# Side-chain substitutions in a minibinder against a copper(I)-binding protein

## The starting design

The target was a copper(I)-binding protein from Alphaproteobacteria, possibly a single domain of it.

Target sequence: MKKILLSAVLGLLALPATAHDFTRGAIYLDHPMIEEAPPNAPVLGGYLSIQNMGETDDRLVAIESTAAEKVEMHNSTVTDGIARMQPMTEGLSIPAGETVWLDDGMHAMFIKPSRRYVVGDEVPATLVFEKAGRIDVTFKVEERTSGAGSSHVGHGG

Starting design: MDEIVKELAQEFYKYLQFLKEDGYYKEILNLMKYLYSWIVEEDLDKEEVKEALKEVFEEAGEELPEEYELAVSFLDNPEDNSEIEEYIEKYEQ

A model of the two together, with the target as the first chain:
């Protein structure tokens, strides 16, 4: 019997933003999370939304965490069944008044995790913005909603 | 085929390409072990996983590459890292 019967379920979108949000200046960060993986995962996927409520553009230039050798932002694209990830070496633009979603198309990659992280673990990280500066956040490790790599961010779909 | 198996194969391919492109060749051994960990923890059908891997590589427009054969061989003998280590050494130069 399958342990989890949930199809591509959007059940955690009701999670209160106040438990998992972070604010500094005009930057609002919502639901930083990492999908749990079995042992030996060479990379963990990190996801969140970033809202710039200010009047000037900003840019996320780095993510820092001791939970991995390196954290990189990547675009993930699928072309005719080929999944490819491209590093965002210039950082991620967060235009004034907009919300940017790190989800299936763009996400944080925690490369060479320091250990296996399980549901309920809290992974401290610092997001470095060009204008807003450094914002300390905690990524919560959450259960996968289906198979090995499906998105569980319920922003579309 | 179980949806979990298809998703695992797609994730394996995605991470394999990332590790190769960014030069994390030593982590490919961990990726192979990760694949096996999923099979063990979720009691997956090993032969179904091999077929799903084949499908993903073929959909990518590639002939079945060396890495597919390495994965198949590893799944049949997961205690022997030697073929993967030899592969890693070839590309770390």
């Amino acid at each position: 019997m399958k342990k989890i019967l949930l199809s591509a379920v959007l059940g955690l979108l009701a999670l209160p933003a106040t438990a998992h949000d972070f604010t500094r200046g005009a930057i609002y960060l919502d639901h930083p999370m990492i999908e749990e993986a079995p042992p030996n995962a060479p990379v963990l996927g990190g996801y969140l939304s970033i809202q710039n409520m200010g009047e000037t553009d900003d840019r996320l230039v780095a993510i820092e965490s001791t939970a991995a050798e390196k954290v990189e932002m990547h675009n993930s694209t699928v072309t005719d069944g080929i999944a490819r990830m491209q590093p965002m070496t210039e950082g991620l633009s967060i235009p004034a008044g907009e919300t940017v979603w790190l989800d299936d198309g763009m996400h944080a990659m925690f490369i060479k995790p320091s250990r296996r992280y399980v549901v309920g673990d809290e992974v401290p990280a610092t997001l470095v913005f060009e204008k807003a500066g450094r914002i300390d956040v905690t990524f919560k490790v959450e259960e996968r909603t289906s198979g090995a790599g499906s998105s569980h961010v319920g922003h579309g779909g | 085929m179980d949806e979990i198996v298809k998703e695992l194969a797609q994730e394996f391919y995605k991470y394999l390409q990332f590790l190769k492109e960014d030069g994390y060749y030593k982590e490919i051994l961990n990726l192979m072990k990760y694949l096996y960990s999923w099979i063990v923890e979720e009691d997956l059908d090993k032969e179904e996983v091999k077929e799903a891997l084949k499908e993903v590589f073929e959909e990518a427009g590639e002939e079945l590459p060396e890495e597919y054969e390495l994965a198949v061989s590893f799944l049949d003998n997961p205690e022997d890292n030697s073929e993967i280590e030899e592969y890693i050494e070839k590309y770390e130069q």

All structures and effects reported here were computed rather than measured.

The 93-residue binder met the target mainly through two helices. On helix 1, K14, Y15 and F18 lay against target strands bearing V43, H74, M85, M109 and I111, while E11 formed a salt bridge with target R144. Binder Y24, in the connecting loop, rested on target I111 and K112. Helix 2 followed the target's P38 to P42 loop, where binder L31, K33, Y34, S37 and W38 made contact.

Each candidate was compared with its parent, the best design up to that point.

## Helix 3 and the target loops

The E59->K candidate was predicted to bind the target better than its parent, the starting design. On helix 3, E59 had made no stable contact, whereas lysine lay against target I82. Its long aliphatic stem may suit that nonpolar side chain, and the charge reversal may suit nearby target D80. K59 was carried forward.

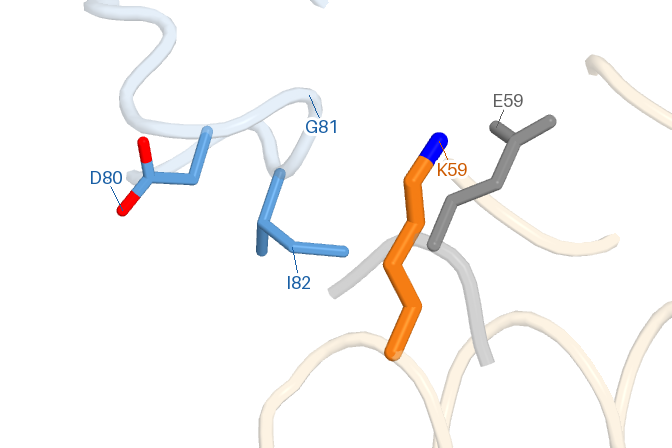
E59->K beside target D80, G81 and I82, with the old side chain in gray, the new one in orange and target residues in blue. Dashes in these pictures mark polar contacts in a single prediction; the text follows the consensus of the predictions, so the two can differ.

Under Y34->F, predicted affinity fell sharply. The helix 2 tyrosine had covered target P38, N40, A41 and P42, and phenylalanine kept all but N40. Binder Y24 also lost target K112, and binder E7 came near the like charge of target E35. Since only a hydroxyl was removed, this loop appeared to favor a polar tip on the ring.

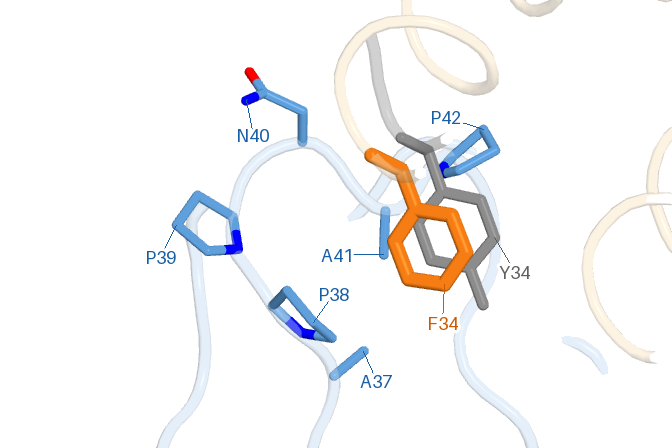
Y34->F at the target loop from A37 to P42.

The pair E11->A and S37->R seemed to hurt predicted binding severely. In the parent, E11 on helix 1 had only grazed target V153, and S37 on helix 2 had hydrogen-bonded to the backbone of target P39. The candidate could not be placed reliably on the target, so its contacts were unknown, and neither substitution could be blamed alone.

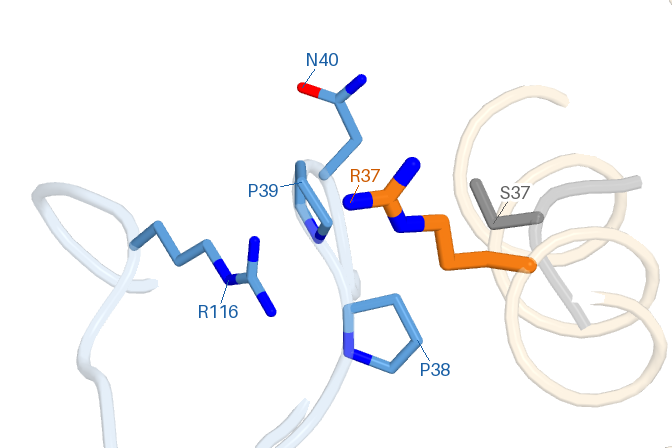
S37->R near target P38, P39, N40 and R116.

With Y24->F, the modelled association deteriorated. The loop tyrosine had rested against target I111 and K112, but phenylalanine held no lasting contact. The hydroxyl may help seat the ring where a nonpolar patch meets charged residues.

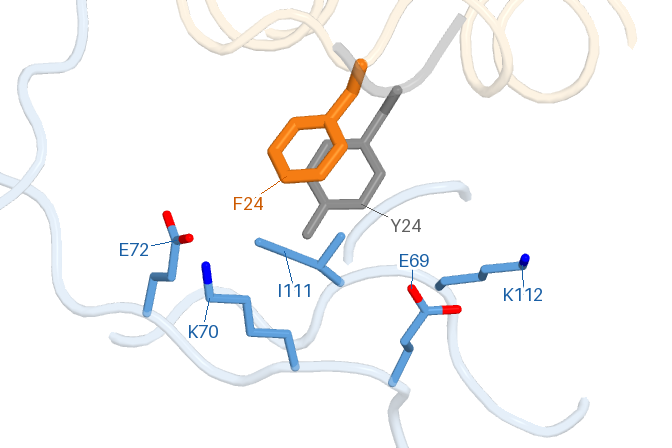
Y24->F near target E72, I111 and K112.

Computationally, the binder carrying Y34->I bound far less favorably than the parent. Tyrosine had spanned target P38, N40, A41 and P42, whereas the isoleucine candidate had no dependable placement. Together with the phenylalanine result, this suggested that hydrophobicity alone could not replace a hydroxyl-bearing ring.

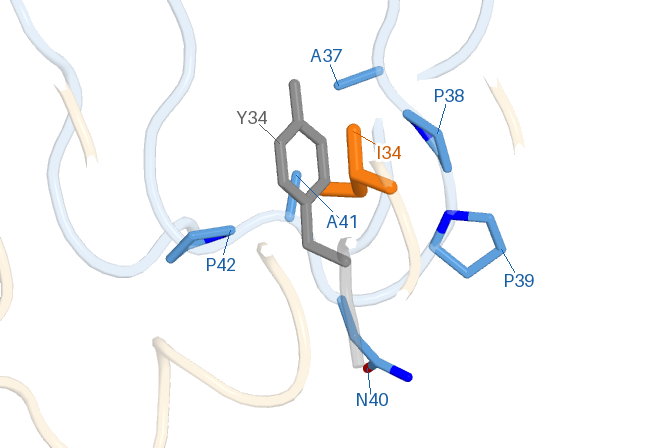
Y34->I at the target loop from A37 to P42.

## Helix 1 and the flanks of the interface

The E11->R candidate was predicted to be about as good a binder as the parent. Arginine exchanged a marginal contact with target V153 for a salt bridge with target E35. Binder S37 also gained target P38, and binder E41 paired with target R144. These additions brought no evident benefit, perhaps because exposed charges are already well served by water, and E11 was retained.

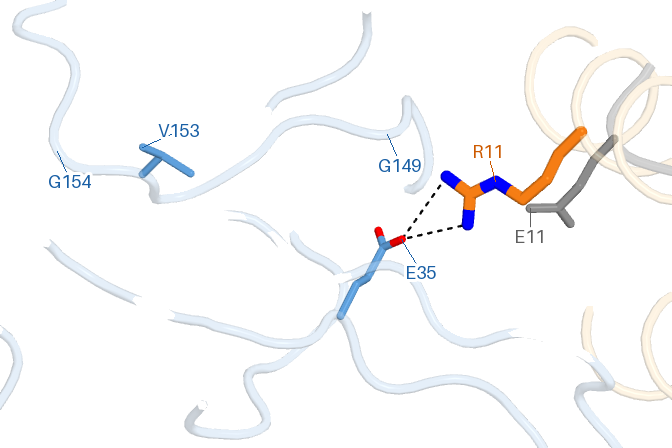
E11->R near target E35, G149 and V153.

Under K14->M, predicted affinity rose. The helix 1 lysine had lain against target A83 and M85, and methionine kept both while adding R84. An uncharged, flexible side chain probably fitted this largely nonpolar strand surface better and avoided a positive charge beside the arginine. M14 joined K59 in the parent.

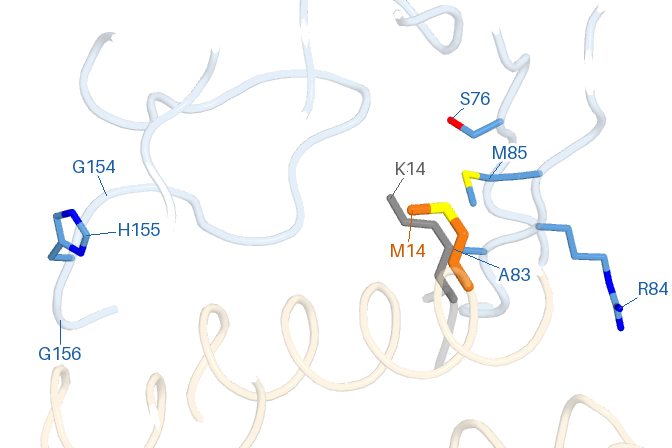
K14->M against target A83, R84 and M85.

W38->Y seemed to hurt predicted binding. At this helix 2 position, both rings contacted target P38 and R144, so the contact partners did not explain the loss. The larger indole may cover the proline and arginine more fully.

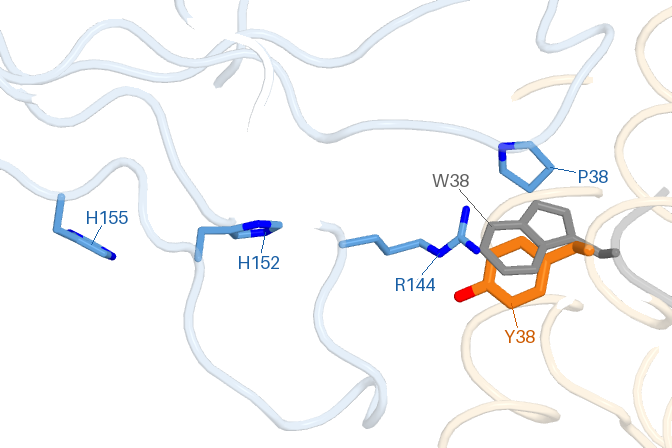
W38->Y beside target P38 and R144.

With E27->D, the modelled association weakened. Glutamate, early in helix 2, had lain along target K112, and aspartate kept that contact and added a salt bridge. Binder L19, however, lost target P42. The shorter side chain may have reached the lysine at a cost to the neighboring fit.

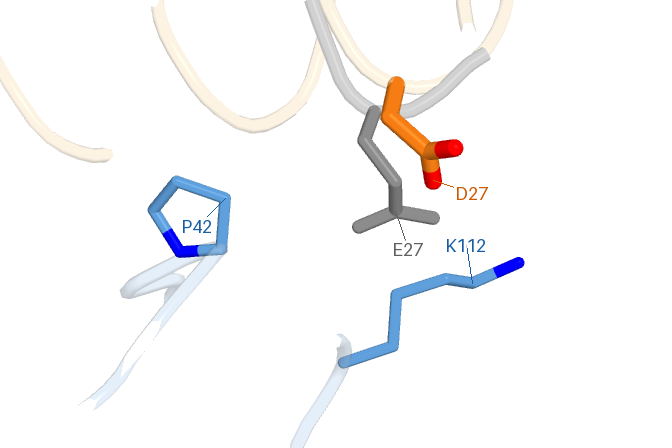
E27->D near target P42 and K112.

The binder carrying Y13->G and E42->H was computed to bind less favorably than the parent. Glycine removed a helix 1 contact with target I82, while binder position 42 on helix 2 had no persistent contact with either side chain. Binder F18 gained target V43. Loss of the ring and glycine's poor helix propensity were plausible causes, but the substitutions were not tested separately.

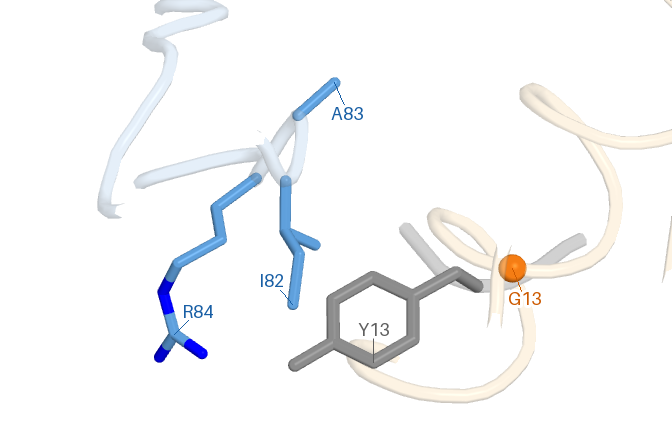
Y13->G beside target I82, A83 and R84.

## The N40 loop and the helix 1 face

The candidate combining S37->N and D45->S was predicted to bind better than the parent. N37 preserved serine's hydrogen bond to the backbone of target P39, lay against that proline and added a hydrogen bond to target N40. Binder N30 also gained a hydrogen bond to N40. Binder loop position 45 remained without steady contact. An amide, which both donates and accepts hydrogen bonds, plausibly suited this loop, although its effect was not isolated. Both substitutions were carried forward.

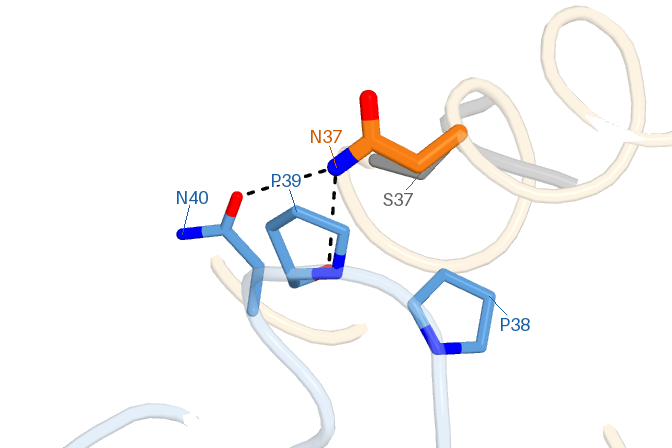
S37->N at target P38, P39 and N40.

Under E11->V with K59->N, predicted affinity declined. V11 contacted target A148 in place of glutamate's slight touch on R144, and N59 still reached target I82. Elsewhere, binder Y24 lost target K112 and binder Y34 lost target N40. Valine is a poor helix former and asparagine lacks lysine's stem and charge, so either could have contributed.

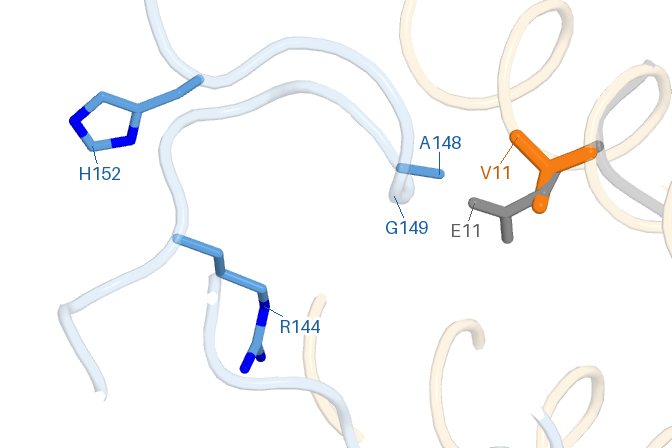
E11->V near target R144, A148 and G149.

I4->E together with Y15->M, both on helix 1, appeared to hurt predicted binding. I4 had held no stable contact, and E4 only brushed target S146. Y15 had lain on target V43 and M85, whereas methionine contacted P42 and V43. The ring may bridge toward M85 more effectively, but the paired change left this uncertain.

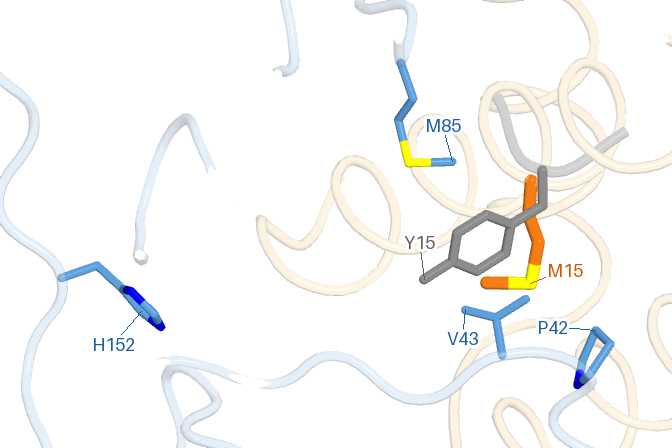
Y15->M among target P42, V43 and M85.

With E27->M, the modelled association deteriorated. Methionine retained target K112 and added P42, but binder Y24 lost K112, and binder N30 and N37 lost their hydrogen bonds to target N40. Considering aspartate as well, glutamate's combination of length and charge seemed to disturb the surrounding contacts least.

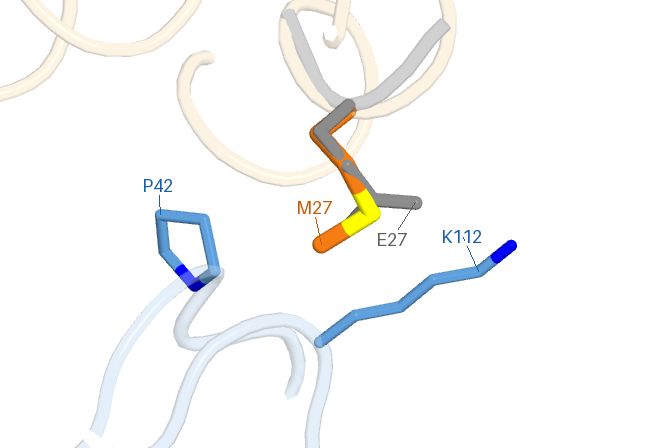
E27->M near target P42 and K112.

Computationally, the binder carrying E11->D bound much less favorably than the parent. Glutamate had only skimmed target R144, and aspartate held no steady contact. Binder E42 gained a salt bridge with R144, while binder Y34 lost target N40. So slight a direct contact did not explain so large a loss. Aspartate's low helix propensity may have mattered, which would fit the tolerance of arginine, a good helix former.

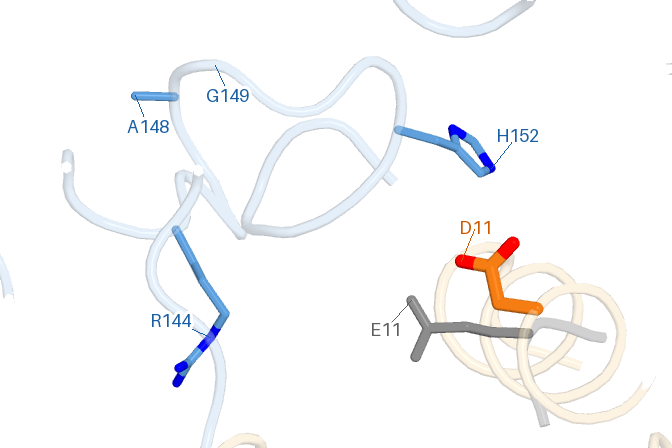
E11->D near target R144, A148 and G149.

The N37->R candidate was predicted to be a far worse binder than the parent. Arginine still lay against target P39 but gave up the hydrogen bonds to its backbone and to N40, and binder Y34 also lost N40. Arginine was probably too long for these close polar contacts, consistent with the earlier paired candidate that contained R37.

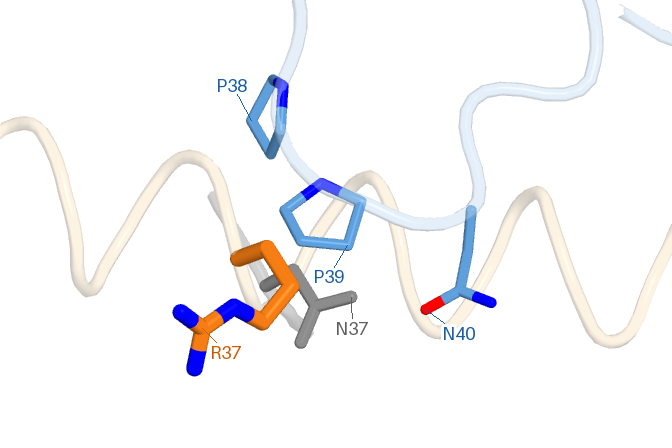
N37->R at target P38, P39 and N40.

Under Q10->L with L19->I, both on helix 1, predicted affinity dropped steeply. L10 traded a hydrogen bond to the backbone of target G81 for contact with V78, and I19 lost leucine's contact with target P42. Binder Y13 shifted from target I82 to A83. Leucine's side chain cannot hydrogen-bond and isoleucine branches closer to the backbone, so both changes offered a plausible cause.

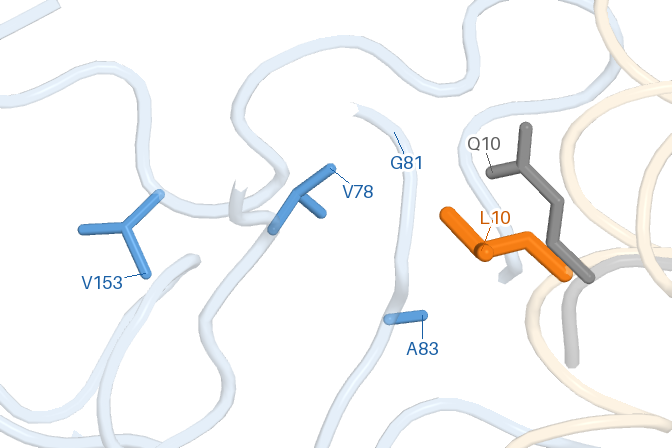
Q10->L near target V78, G81 and A83.

Q10->N combined with F18->W seemed to hurt predicted binding severely. The shorter N10 no longer reached target G81. W18 kept phenylalanine's contacts with target H74, M85, M109 and I111 and added V43, but binder L19 lost target P42 and binder N30 no longer lay against target N40. The bulkier ring may have displaced its neighbors, although its effect could not be separated from the lost hydrogen bond.

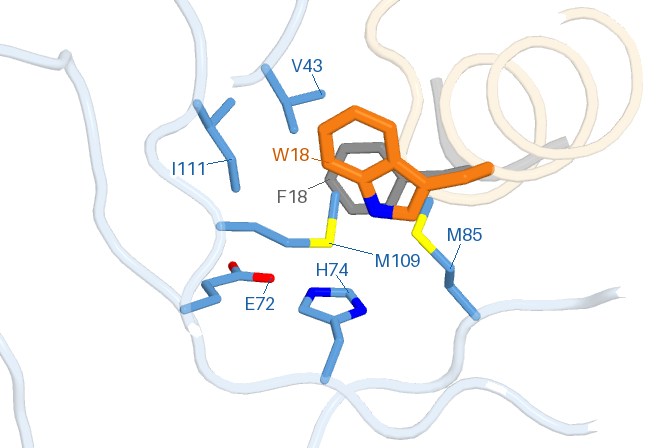
F18->W among target V43, H74, M85, M109 and I111.

## The final design and the target's preferences

The best design overall carried K14->M, S37->N, D45->S and E59->K. It was predicted to bind far better than the starting design, and its interface was modelled with confidence.

Final design: MDEIVKELAQEFYMYLQFLKEDGYYKEILNLMKYLYNWIVEEDLSKEEVKEALKEVFEKAGEELPEEYELAVSFLDNPEDNSEIEEYIEKYEQ

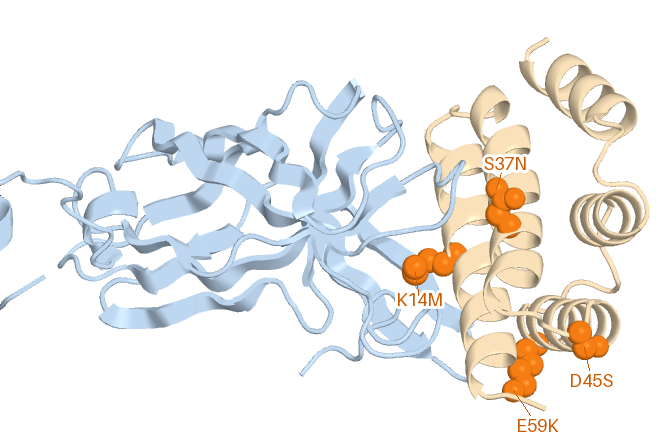
The final complex, with the target in pale blue, the binder in pale orange and side chains that differ from the start as orange spheres.

On the target's strands, the predictions favored nonpolar coverage: methionine at binder position 14 over A83 to M85, and lysine's long stem at 59 against I82. Binder F18 occupied the patch formed by target H74, M85, M109 and I111, supported by Y13, Y15 and L19, while Q10 hydrogen-bonded to target G81. The evidence for keeping these last five residues came only from paired substitutions.

Along the target's P38 to P42 loop, the predictions favored rings combined with short polar side chains: tyrosine at binder position 34, tryptophan at 38, and asparagine at 37, introduced together with S45. Binder N30 and N37 both hydrogen-bonded to target N40. Near target K112, tyrosine was preferred at binder position 24 and glutamate at 27.

The predictions disfavored removing the hydroxyl from binder Y24 or Y34, shrinking W38, placing arginine at 37, and shortening E11 or E27 to aspartate. Added salt bridges did not ensure a predicted gain, and new contacts that came at the expense of existing ones at target N40 or P42 accompanied weaker predicted binding.